The target is a UPF0033 domain-containing protein from Gammaproteobacteria, and the binder is an antibody Fv made of a VH and a VL chain. Residues are numbered sequentially along each chain as shown.

Target sequence: MSSEPLEIDARGLMCPLPLLRLKKALVSVEVGERVRILATDPAARLDFGVFLEQAGHLQITCEEHGEWLCFVIEKGPKTS

Starting binder: VH: DVQLQESGPSLVKPSQTLSLTCSVTGDSIKDDDWSWIRKFPGNRLEYMGYVSYNGSIYYNPSLKSRISITRDTSKNQYYLDLNSVTTEDTATYYCANDEDPYWGQGTLVTVSA VL: DIVLTQSPATLSVTPGNSVSLSCRASQSVSNNLHWYQQKSHESPRLLIKFVTYLSSGIPSRFSGSGSGTDFTLSINSVETEDFGMYFCQQEGGEPSTFGGGTKLEIK

Predicted complex (target, then binder):
Amino acid sequence: MSSEPLEIDARGLMCPLPLLRLKKALVSVEVGERVRILATDPAARLDFGVFLEQAGHLQITCEEHGEWLCFVIEKGPKTS
Amino acid sequence: DVQLQESGPSLVKPSQTLSLTCSVTGDSIKDDDWSWIRKFPGNRLEYMGYVSYNGSIYYNPSLKSRISITRDTSKNQYYLDLNSVTTEDTATYYCANDEDPYWGQGTLVTVSA
Amino acid sequence: DIVLTQSPATLSVTPGNSVSLSCRASQSVSNNLHWYQQKSHESPRLLIKFVTYLSSGIPSRFSGSGSGTDFTLSINSVETEDFGMYFCQQEGGEPSTFGGGTKLEIK
């Protein structure tokens, strides 16, 4: 299995779709594994931030590429 | 276990509103995302729309003027209303969770005079 | 809308043999492509998400490959419980759409 993160291209999708795709991807990976998600909706930064904090996942990076963002997220252990 | 079950009439007359309920057990709908999908005769599937964890709503543009999806977190249910139906709306209707999906068993709704 | 074209429409196979089912998108969906199985009188069951990731409880004889516009579901050594309909779904563009399906039947 490649060490590259599962990548989700959510560019062109508007709130709440980028987050829904991120949730679907995070269910697919194990704790400590990473997903990468691309988004153009400016609300994604806030939506992801709130979700990741509540769910116990870690934002590793957020890179700006002009009109879109690239997030790398690491799946954390489940919270009660 | 999470279980979803569709309920509502199996026969609706043209021009009326098709109304369905999805009852969810085994988890709260408050924090998840819930969709409606339908399957026409001949095996064509259509994604109709969803209501998300924050109450946001998406409708397939092909249905936008006729569709309404709502939820009631106190009853752990979400709903489909489809207005002004025609015989072309005859289908099996499914509710589903959007993440690692649990699907309801589906309910056939026939639109006939 | 993004059109998904599945081929063949019907695929006849003797149990024990392997098969591949095709799904082609009218434009790139990146890896936002999922596969479902639906047997008679049952709800669709998610097999594979994001092209290659097996859903929980799905046997390892199922696998997916492809990217962009051209995707394949493979079943190694088909078993009798595998007969039924197979659909691809894309979530790379709005609205999400499904392919027309491939019927896998006993030869």

Every structure here is computed, and every reported effect rests on how a structure prediction model rates the interface; nothing is measured, and whether any of these designs really binds is unknown. Each round changes the best design so far, called the baseline.

The first round places arginine in place of Tyr53 in CDR-L2 of VL. The interface with the target after this substitution is predicted to be about as stable as before, so the baseline keeps its tyrosine. Tyr53 rests on target Leu6 and Ser28. Arg53 stays against both and adds a salt bridge with target Glu33, while VL Lys49 comes to lie against target Lys24. Arginine's long side chain plausibly replaces the tyrosine's contact surface, and its charge suits Glu33.

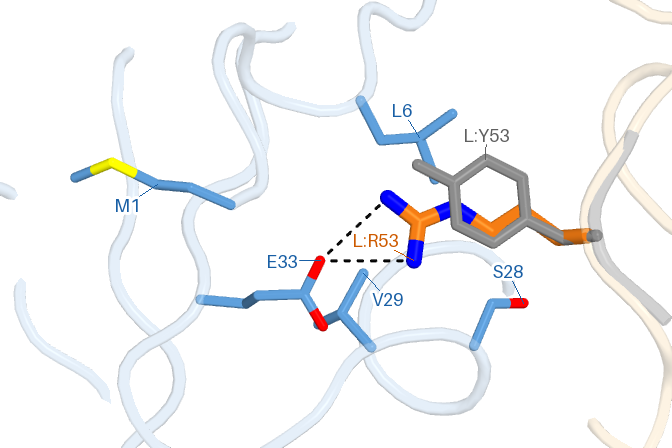
VL arginine in place of Tyr53, with the old side chain in gray, the new one in orange and target residues including Leu6, Ser28 and Glu33 in blue. Only one of the repeated predictions is pictured each time, with dashes for its possible hydrogen bonds; a bond that most other predictions lack is treated as absent in the text.

The next round combines proline in place of Glu99 in CDR-H3 of VH with lysine in place of Gly92 in CDR-L3 of VL. The doubly substituted binder is predicted to grip the target more tightly, and both changes enter the baseline. Glu99 pairs with target Lys23; Pro99 gives up that salt bridge but lies against Lys23, Lys24 and Val27. Lys92 now rests on target Asp9, where glycine has only a marginal contact with Leu13. Some contacts disappear: VH Asp100 with Val27, and the hydrogen bonds of VL Ser30 and Asn32 to Asp9. Opposite charges at Lys92 and Asp9 may help, but the two substitutions are not separated.

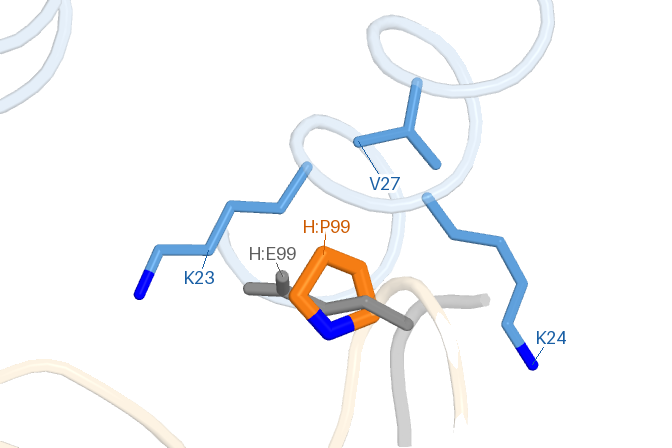
VH proline in place of Glu99, near target Lys23, Lys24 and Val27.

Three substitutions follow together: threonine in place of VH Pro99, lysine in place of VL Asn32 in CDR-L1, and valine in place of VL Lys92. The result is likely a much poorer binder than the baseline, which stays unchanged. In the baseline, Pro99 covers Lys23, Lys24 and Val27, Lys92 lies against Asp9, and Asn32 sits at the margin of Ile8 and Asp9. The model does not place the variant reliably, so its new contacts cannot be read. Valine lacks the charge that suits Asp9, which may contribute, but no single change can be blamed.

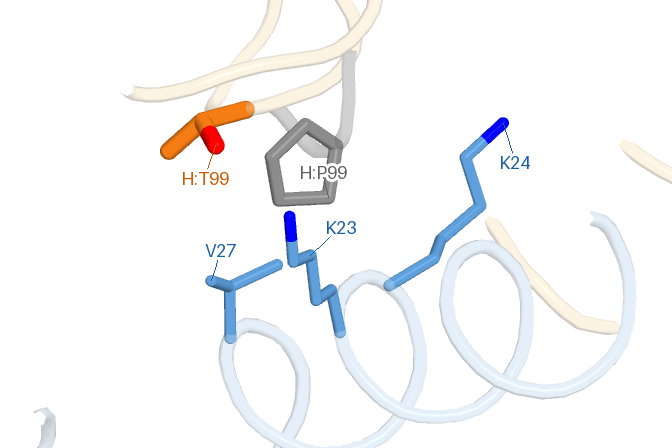
VH threonine in place of Pro99, laid onto the earlier design's pose, near target Lys23, Lys24 and Val27.

Glutamate in place of VH Asp98, in CDR-H3, is a single substitution. It is predicted to improve affinity for the target, and Glu98 joins the baseline. Asp98 only grazes target Lys24, whereas Glu98 lies against Leu20. VH Tyr58 also gains contact with Pro16, while VH Asp33 loses Leu20 and VL His34 loses Lys24. The negative charge is unchanged, so the likely benefit is the extra reach of a longer side chain.

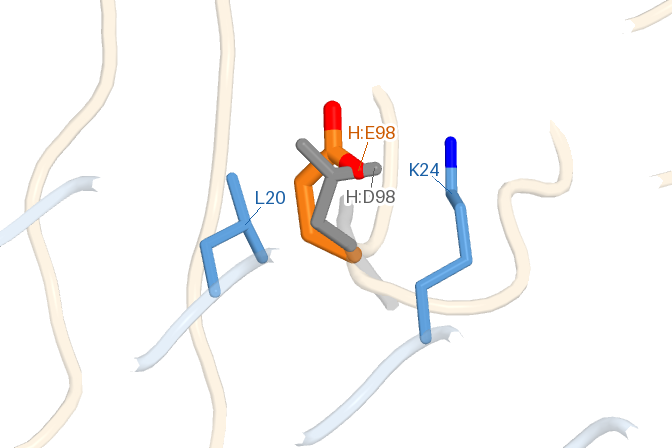
VH glutamate in place of Asp98, near target Leu20 and Lys24.

Another round changes three VL positions: methionine in place of Asn31 in CDR-L1, tryptophan in place of Phe50 in CDR-L2, and isoleucine in place of Gly93 in CDR-L3. The interface with the target after these substitutions is predicted to be far less stable, and none is kept. Asn31 hydrogen-bonds to the backbone of target Glu7, and Met31 has no lasting contact. Trp50 keeps phenylalanine's contacts with Leu6, Ile8, Lys24 and Ala25 and adds hydrogen bonds to Ser28 and the Lys24 backbone. Ile93 finds no stable partner, though VL Glu94 gains Leu13. In VH, Tyr58 loses Pro16 and Pro99 loses Val27. Methionine cannot replace asparagine's side-chain hydrogen bond, a plausible but unisolated cause.

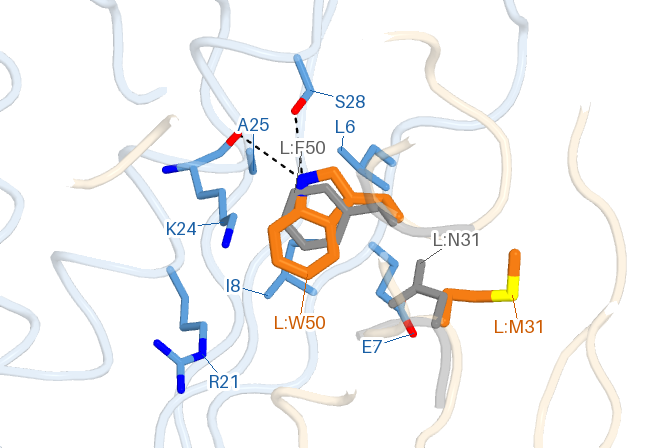
VL tryptophan in place of Phe50 and methionine in place of Asn31, near target Leu6, Glu7, Ile8, Lys24 and Ser28.

Leucine in place of VH Asn54, in CDR-H2, comes next. The leucine form of the binder is predicted to grip the target just as tightly, and the baseline retains asparagine. Neither side chain keeps a lasting contact with the target, although neighboring VH Tyr53 gains a hydrogen bond to target Gln54. With position 54 itself off the interface, its side chain probably matters little.

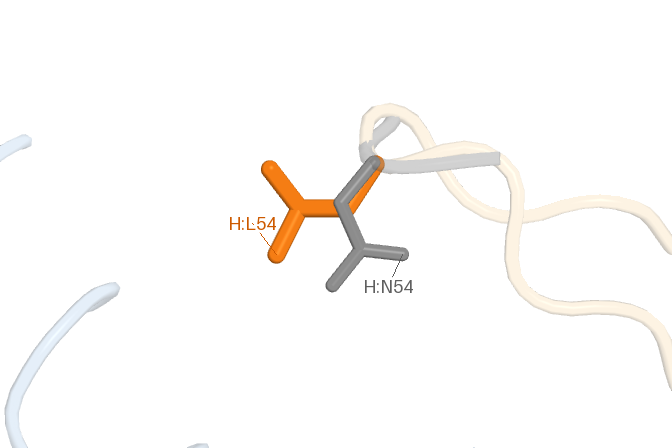
VH leucine in place of Asn54, with no target residue close enough to be drawn.

Next is aspartate in place of VL Glu91, in CDR-L3. This is likely a poorer binder than the baseline, which keeps glutamate. Both residues make a backbone hydrogen bond to target Arg21, lie against it, and form salt bridges with Arg21 and Lys24. The listed contacts therefore do not explain the loss; the shorter aspartate may simply be less well suited to reaching the same partners.

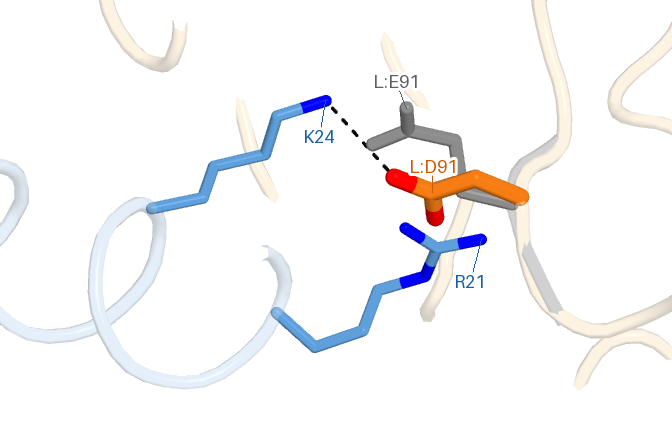
VL aspartate in place of Glu91, near target Arg21 and Lys24.

Glycine in place of VH Ser56, in CDR-H2, removes a small side chain. The substitution is predicted to leave affinity for the target as it is, and serine stays in the baseline. Ser56 rests on target Pro16, and glycine retains only a trace of that contact. Serine offers little surface to begin with, which may be why its removal costs so little.

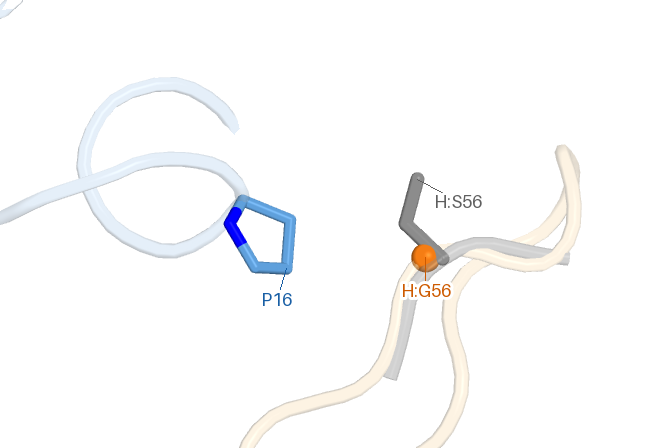
VH glycine in place of Ser56, near target Pro16.

Two CDR-H3 and CDR-L3 positions then change together: serine in place of VH Asp100 and threonine in place of VL Lys92. The interface with the target after this pair is predicted to be much less stable, and neither is adopted. Asp100 lies against target Val27, and Ser100 has no lasting contact. Thr92 leaves Asp9 and touches Leu13 only lightly. VH Glu98 gains a salt bridge with Lys24, evidently without making up the difference. Threonine carries no charge to suit Asp9, but the separate effects remain unknown.

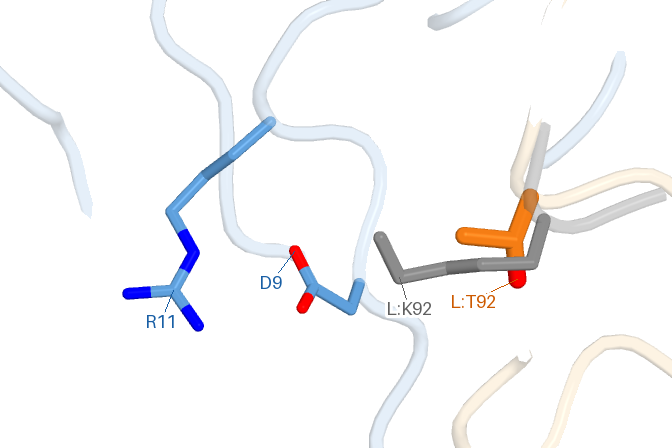
VL threonine in place of Lys92, near target Asp9 and Arg11.

In CDR-H2 of VH, lysine in place of Tyr50 is paired with aspartate in place of Tyr53. This form of the binder is predicted to grip the target less tightly, so both tyrosines remain. Tyr50 lies against target Pro16 and Leu20 and hydrogen-bonds to the Pro16 backbone; Lys50 keeps only Leu20. Asp53 exchanges contact with Leu19 for a salt bridge with Lys23. The loss of broad aromatic surface over nonpolar residues is a likely cause, though the pair is not separated.

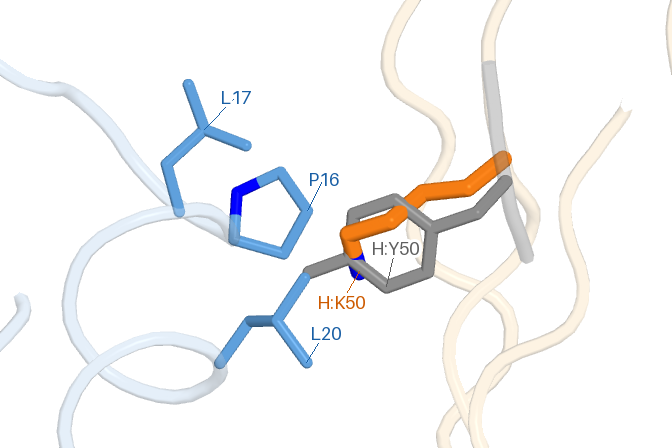
VH lysine in place of Tyr50, near target Pro16, Leu17 and Leu20.

The following round joins threonine in place of VH Asp33 in CDR-H1 with two CDR-L2 changes in VL, lysine in place of Phe50 and aspartate in place of Tyr53. The combination is likely a far poorer binder than the baseline, and nothing carries forward. Asp33 pairs with target Lys23, Phe50 covers Leu6, Ile8, Lys24 and Ala25, and Tyr53 covers Leu6 and Ser28. The variant's pose is too uncertain for its contacts to be read. Lys50 would bring a positive charge to a largely nonpolar patch that also holds Lys24, a plausible but unproven part of the problem.

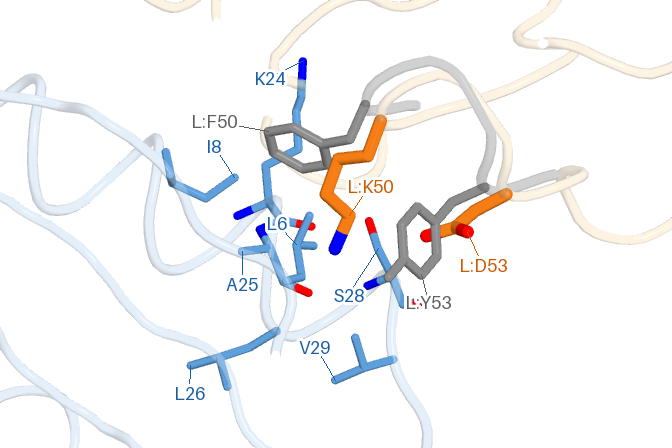
VL lysine in place of Phe50 and aspartate in place of Tyr53, laid onto the earlier design's pose, near target Leu6, Ile8, Lys24, Ala25 and Ser28.

Threonine in place of VL Tyr53 is tested alone. It is predicted to weaken affinity for the target greatly, and tyrosine stays. Thr53 retains only marginal contact with Leu6 and Ser28. Elsewhere, VH Asp33 gains Leu20, Glu98 trades Leu20 for a salt bridge with Lys24, and VL Lys92 hydrogen-bonds to the Arg11 backbone, while VH Tyr58 loses Pro16. Threonine is probably too small to cover what tyrosine, or the longer arginine, can reach.

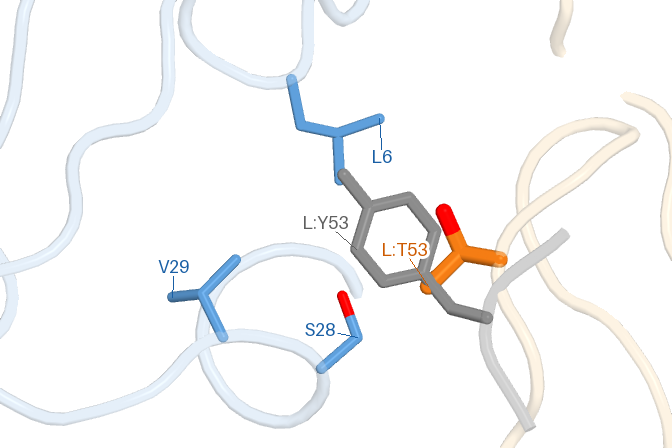
VL threonine in place of Tyr53, near target Leu6, Ser28 and Val29.

Tryptophan in place of VH Tyr58, in CDR-H2, exchanges one aromatic residue for another. The interface with the target is predicted to be about as stable as before, and the baseline keeps tyrosine. Both side chains lie against target Pro16 and Leu17. Either ring system apparently provides enough nonpolar surface here.

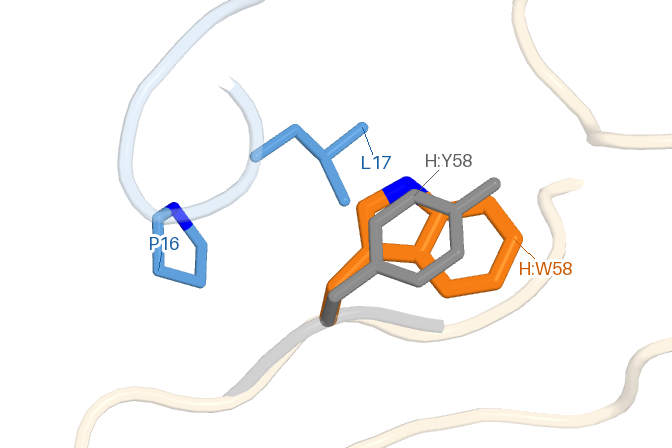
VH tryptophan in place of Tyr58, near target Pro16 and Leu17.

Three substitutions now come together: aspartate in place of VH Ser52 and arginine in place of VH Ser56, both in CDR-H2, and arginine in place of VL Tyr53. The triply substituted binder is predicted to grip the target more tightly, and all three changes enter the baseline. Asp52 only skims Pro16. Arg56 lies against Cys15 and Pro16 and forms a salt bridge with target Asp47, while Arg53 pairs with Glu33 and hydrogen-bonds to the Ser28 backbone. VH Asp33 gains Leu20, Tyr50 a hydrogen bond to the Leu17 backbone, and Tyr53 contact with Phe51. In exchange, VH Glu98 loses Leu20 and VL Glu91 loses its salt bridge with Arg21. The arginines' charges suit their acidic partners, but the gain cannot be assigned to one substitution.

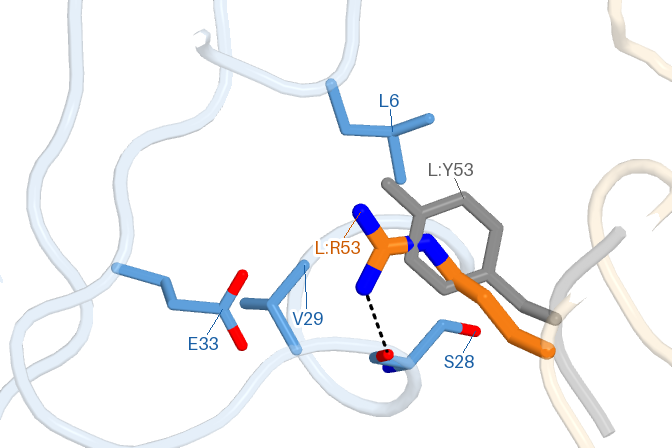
VL arginine in place of Tyr53, near target Leu6, Ser28, Val29 and Glu33.

Aspartate in place of VL Glu91 is tried again on this new baseline. It is likely a poorer binder than the baseline, and glutamate remains. Asp91 keeps the backbone hydrogen bond to Arg21 and the salt bridge with Lys24, but its packing shifts from Lys24 to Arg21. VH Glu98 regains Leu20 but loses its salt bridge with Lys24; Tyr50 loses the Leu17 hydrogen bond and Tyr58 loses Pro16. The shorter acidic side chain may again be a less suitable fit.

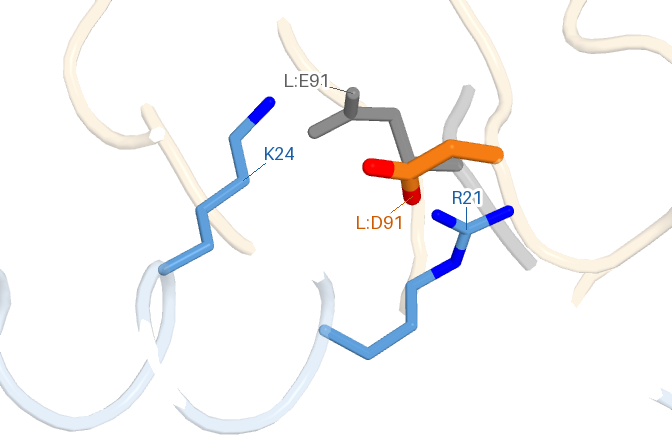
VL aspartate in place of Glu91 in the later baseline, near target Arg21 and Lys24.

Serine in place of VL Asn32, in CDR-L1, is next. It is predicted to leave affinity for the target as it is, and asparagine is retained. Asn32 has slight contact with Ile8 and Arg21; Ser32 keeps only the former, while VL Glu91 gains packing against Arg21. A side chain at the edge of the interface probably has little to lose.

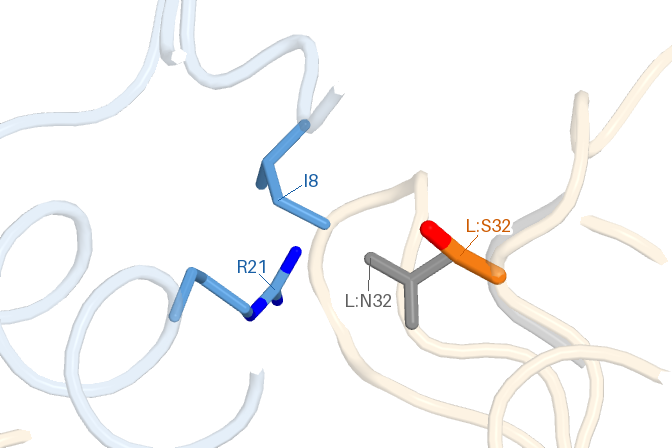
VL serine in place of Asn32, near target Ile8 and Arg21.

Methionine in place of VH Asp33, in CDR-H1, replaces a charged residue with a nonpolar one. The interface with the target after this substitution is predicted to be far less stable, and aspartate stays. Asp33 pairs with target Lys23 and lies against Leu20. Met33 covers Leu17 and Leu20, and neighboring VH Asp32 takes over a salt bridge with Lys23. VH Tyr53 gains Pro16 and Pro99 gains Leu20, but Tyr50 loses its hydrogen bonds to the Pro16 and Leu17 backbones and its contact with Leu20. Methionine cannot supply the charge that suits Lys23, a likely part of the cost.

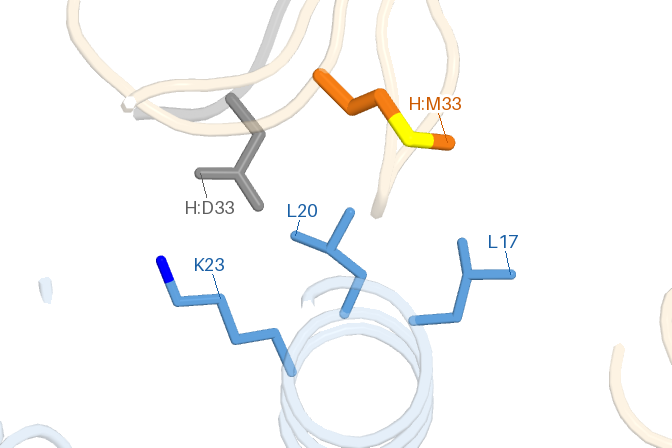
VH methionine in place of Asp33, near target Leu17, Leu20 and Lys23.

The best design is therefore the baseline from the round that brought in VH Asp52 and Arg56 and VL Arg53. It also carries VH Glu98 and Pro99 and VL Lys92, and is predicted to bind far better than the starting design.

Final binder: VH: DVQLQESGPSLVKPSQTLSLTCSVTGDSIKDDDWSWIRKFPGNRLEYMGYVDYNGRIYYNPSLKSRISITRDTSKNQYYLDLNSVTTEDTATYYCANEPDPYWGQGTLVTVSA VL: DIVLTQSPATLSVTPGNSVSLSCRASQSVSNNLHWYQQKSHESPRLLIKFVTRLSSGIPSRFSGSGSGTDFTLSINSVETEDFGMYFCQQEKGEPSTFGGGTKLEIK

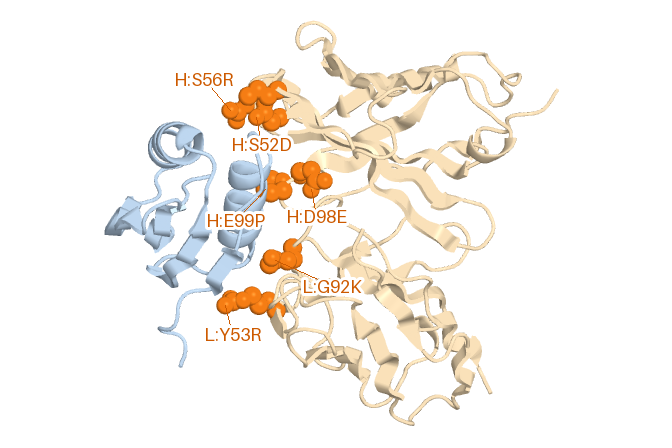
The whole final complex, with the target in pale blue, the binder in pale orange and the side chains that differ from the start as orange spheres.

Overall, the predictions favor a binder that matches charge around a nonpolar center. In VH, position 33 favors aspartate facing Lys23, and methionine is a poor exchange even though it covers more leucine surface. Positions 50 and 53 appear to favor tyrosine against Pro16, Leu19 and Leu20, though they are only tested together. Position 58 accepts tyrosine or tryptophan. Glutamate is favored over aspartate at position 98, near Leu20 and Lys24. Proline at 99 and arginine at 56 occur in improved combinations, so their individual value is uncertain; glycine in place of serine at 56 makes little difference.

In VL, position 91 favors glutamate over aspartate in both settings tested. Position 53 needs reach: tyrosine and arginine both serve, while threonine is much worse. Lysine at 92 suits Asp9, and both combinations that replace it with an uncharged residue fare badly, though other changes accompany each. Phenylalanine at 50 covers a largely nonpolar patch, and Asn31 supplies a hydrogen bond to the Glu7 backbone; their replacements appear only in failed combinations, so caution is all that is supported. Positions 54 in VH and 32 in VL look tolerant of the single changes tried. What the predictions most clearly advise against is shortening VL residues 53 or 91, or removing the negative charge at VH position 33.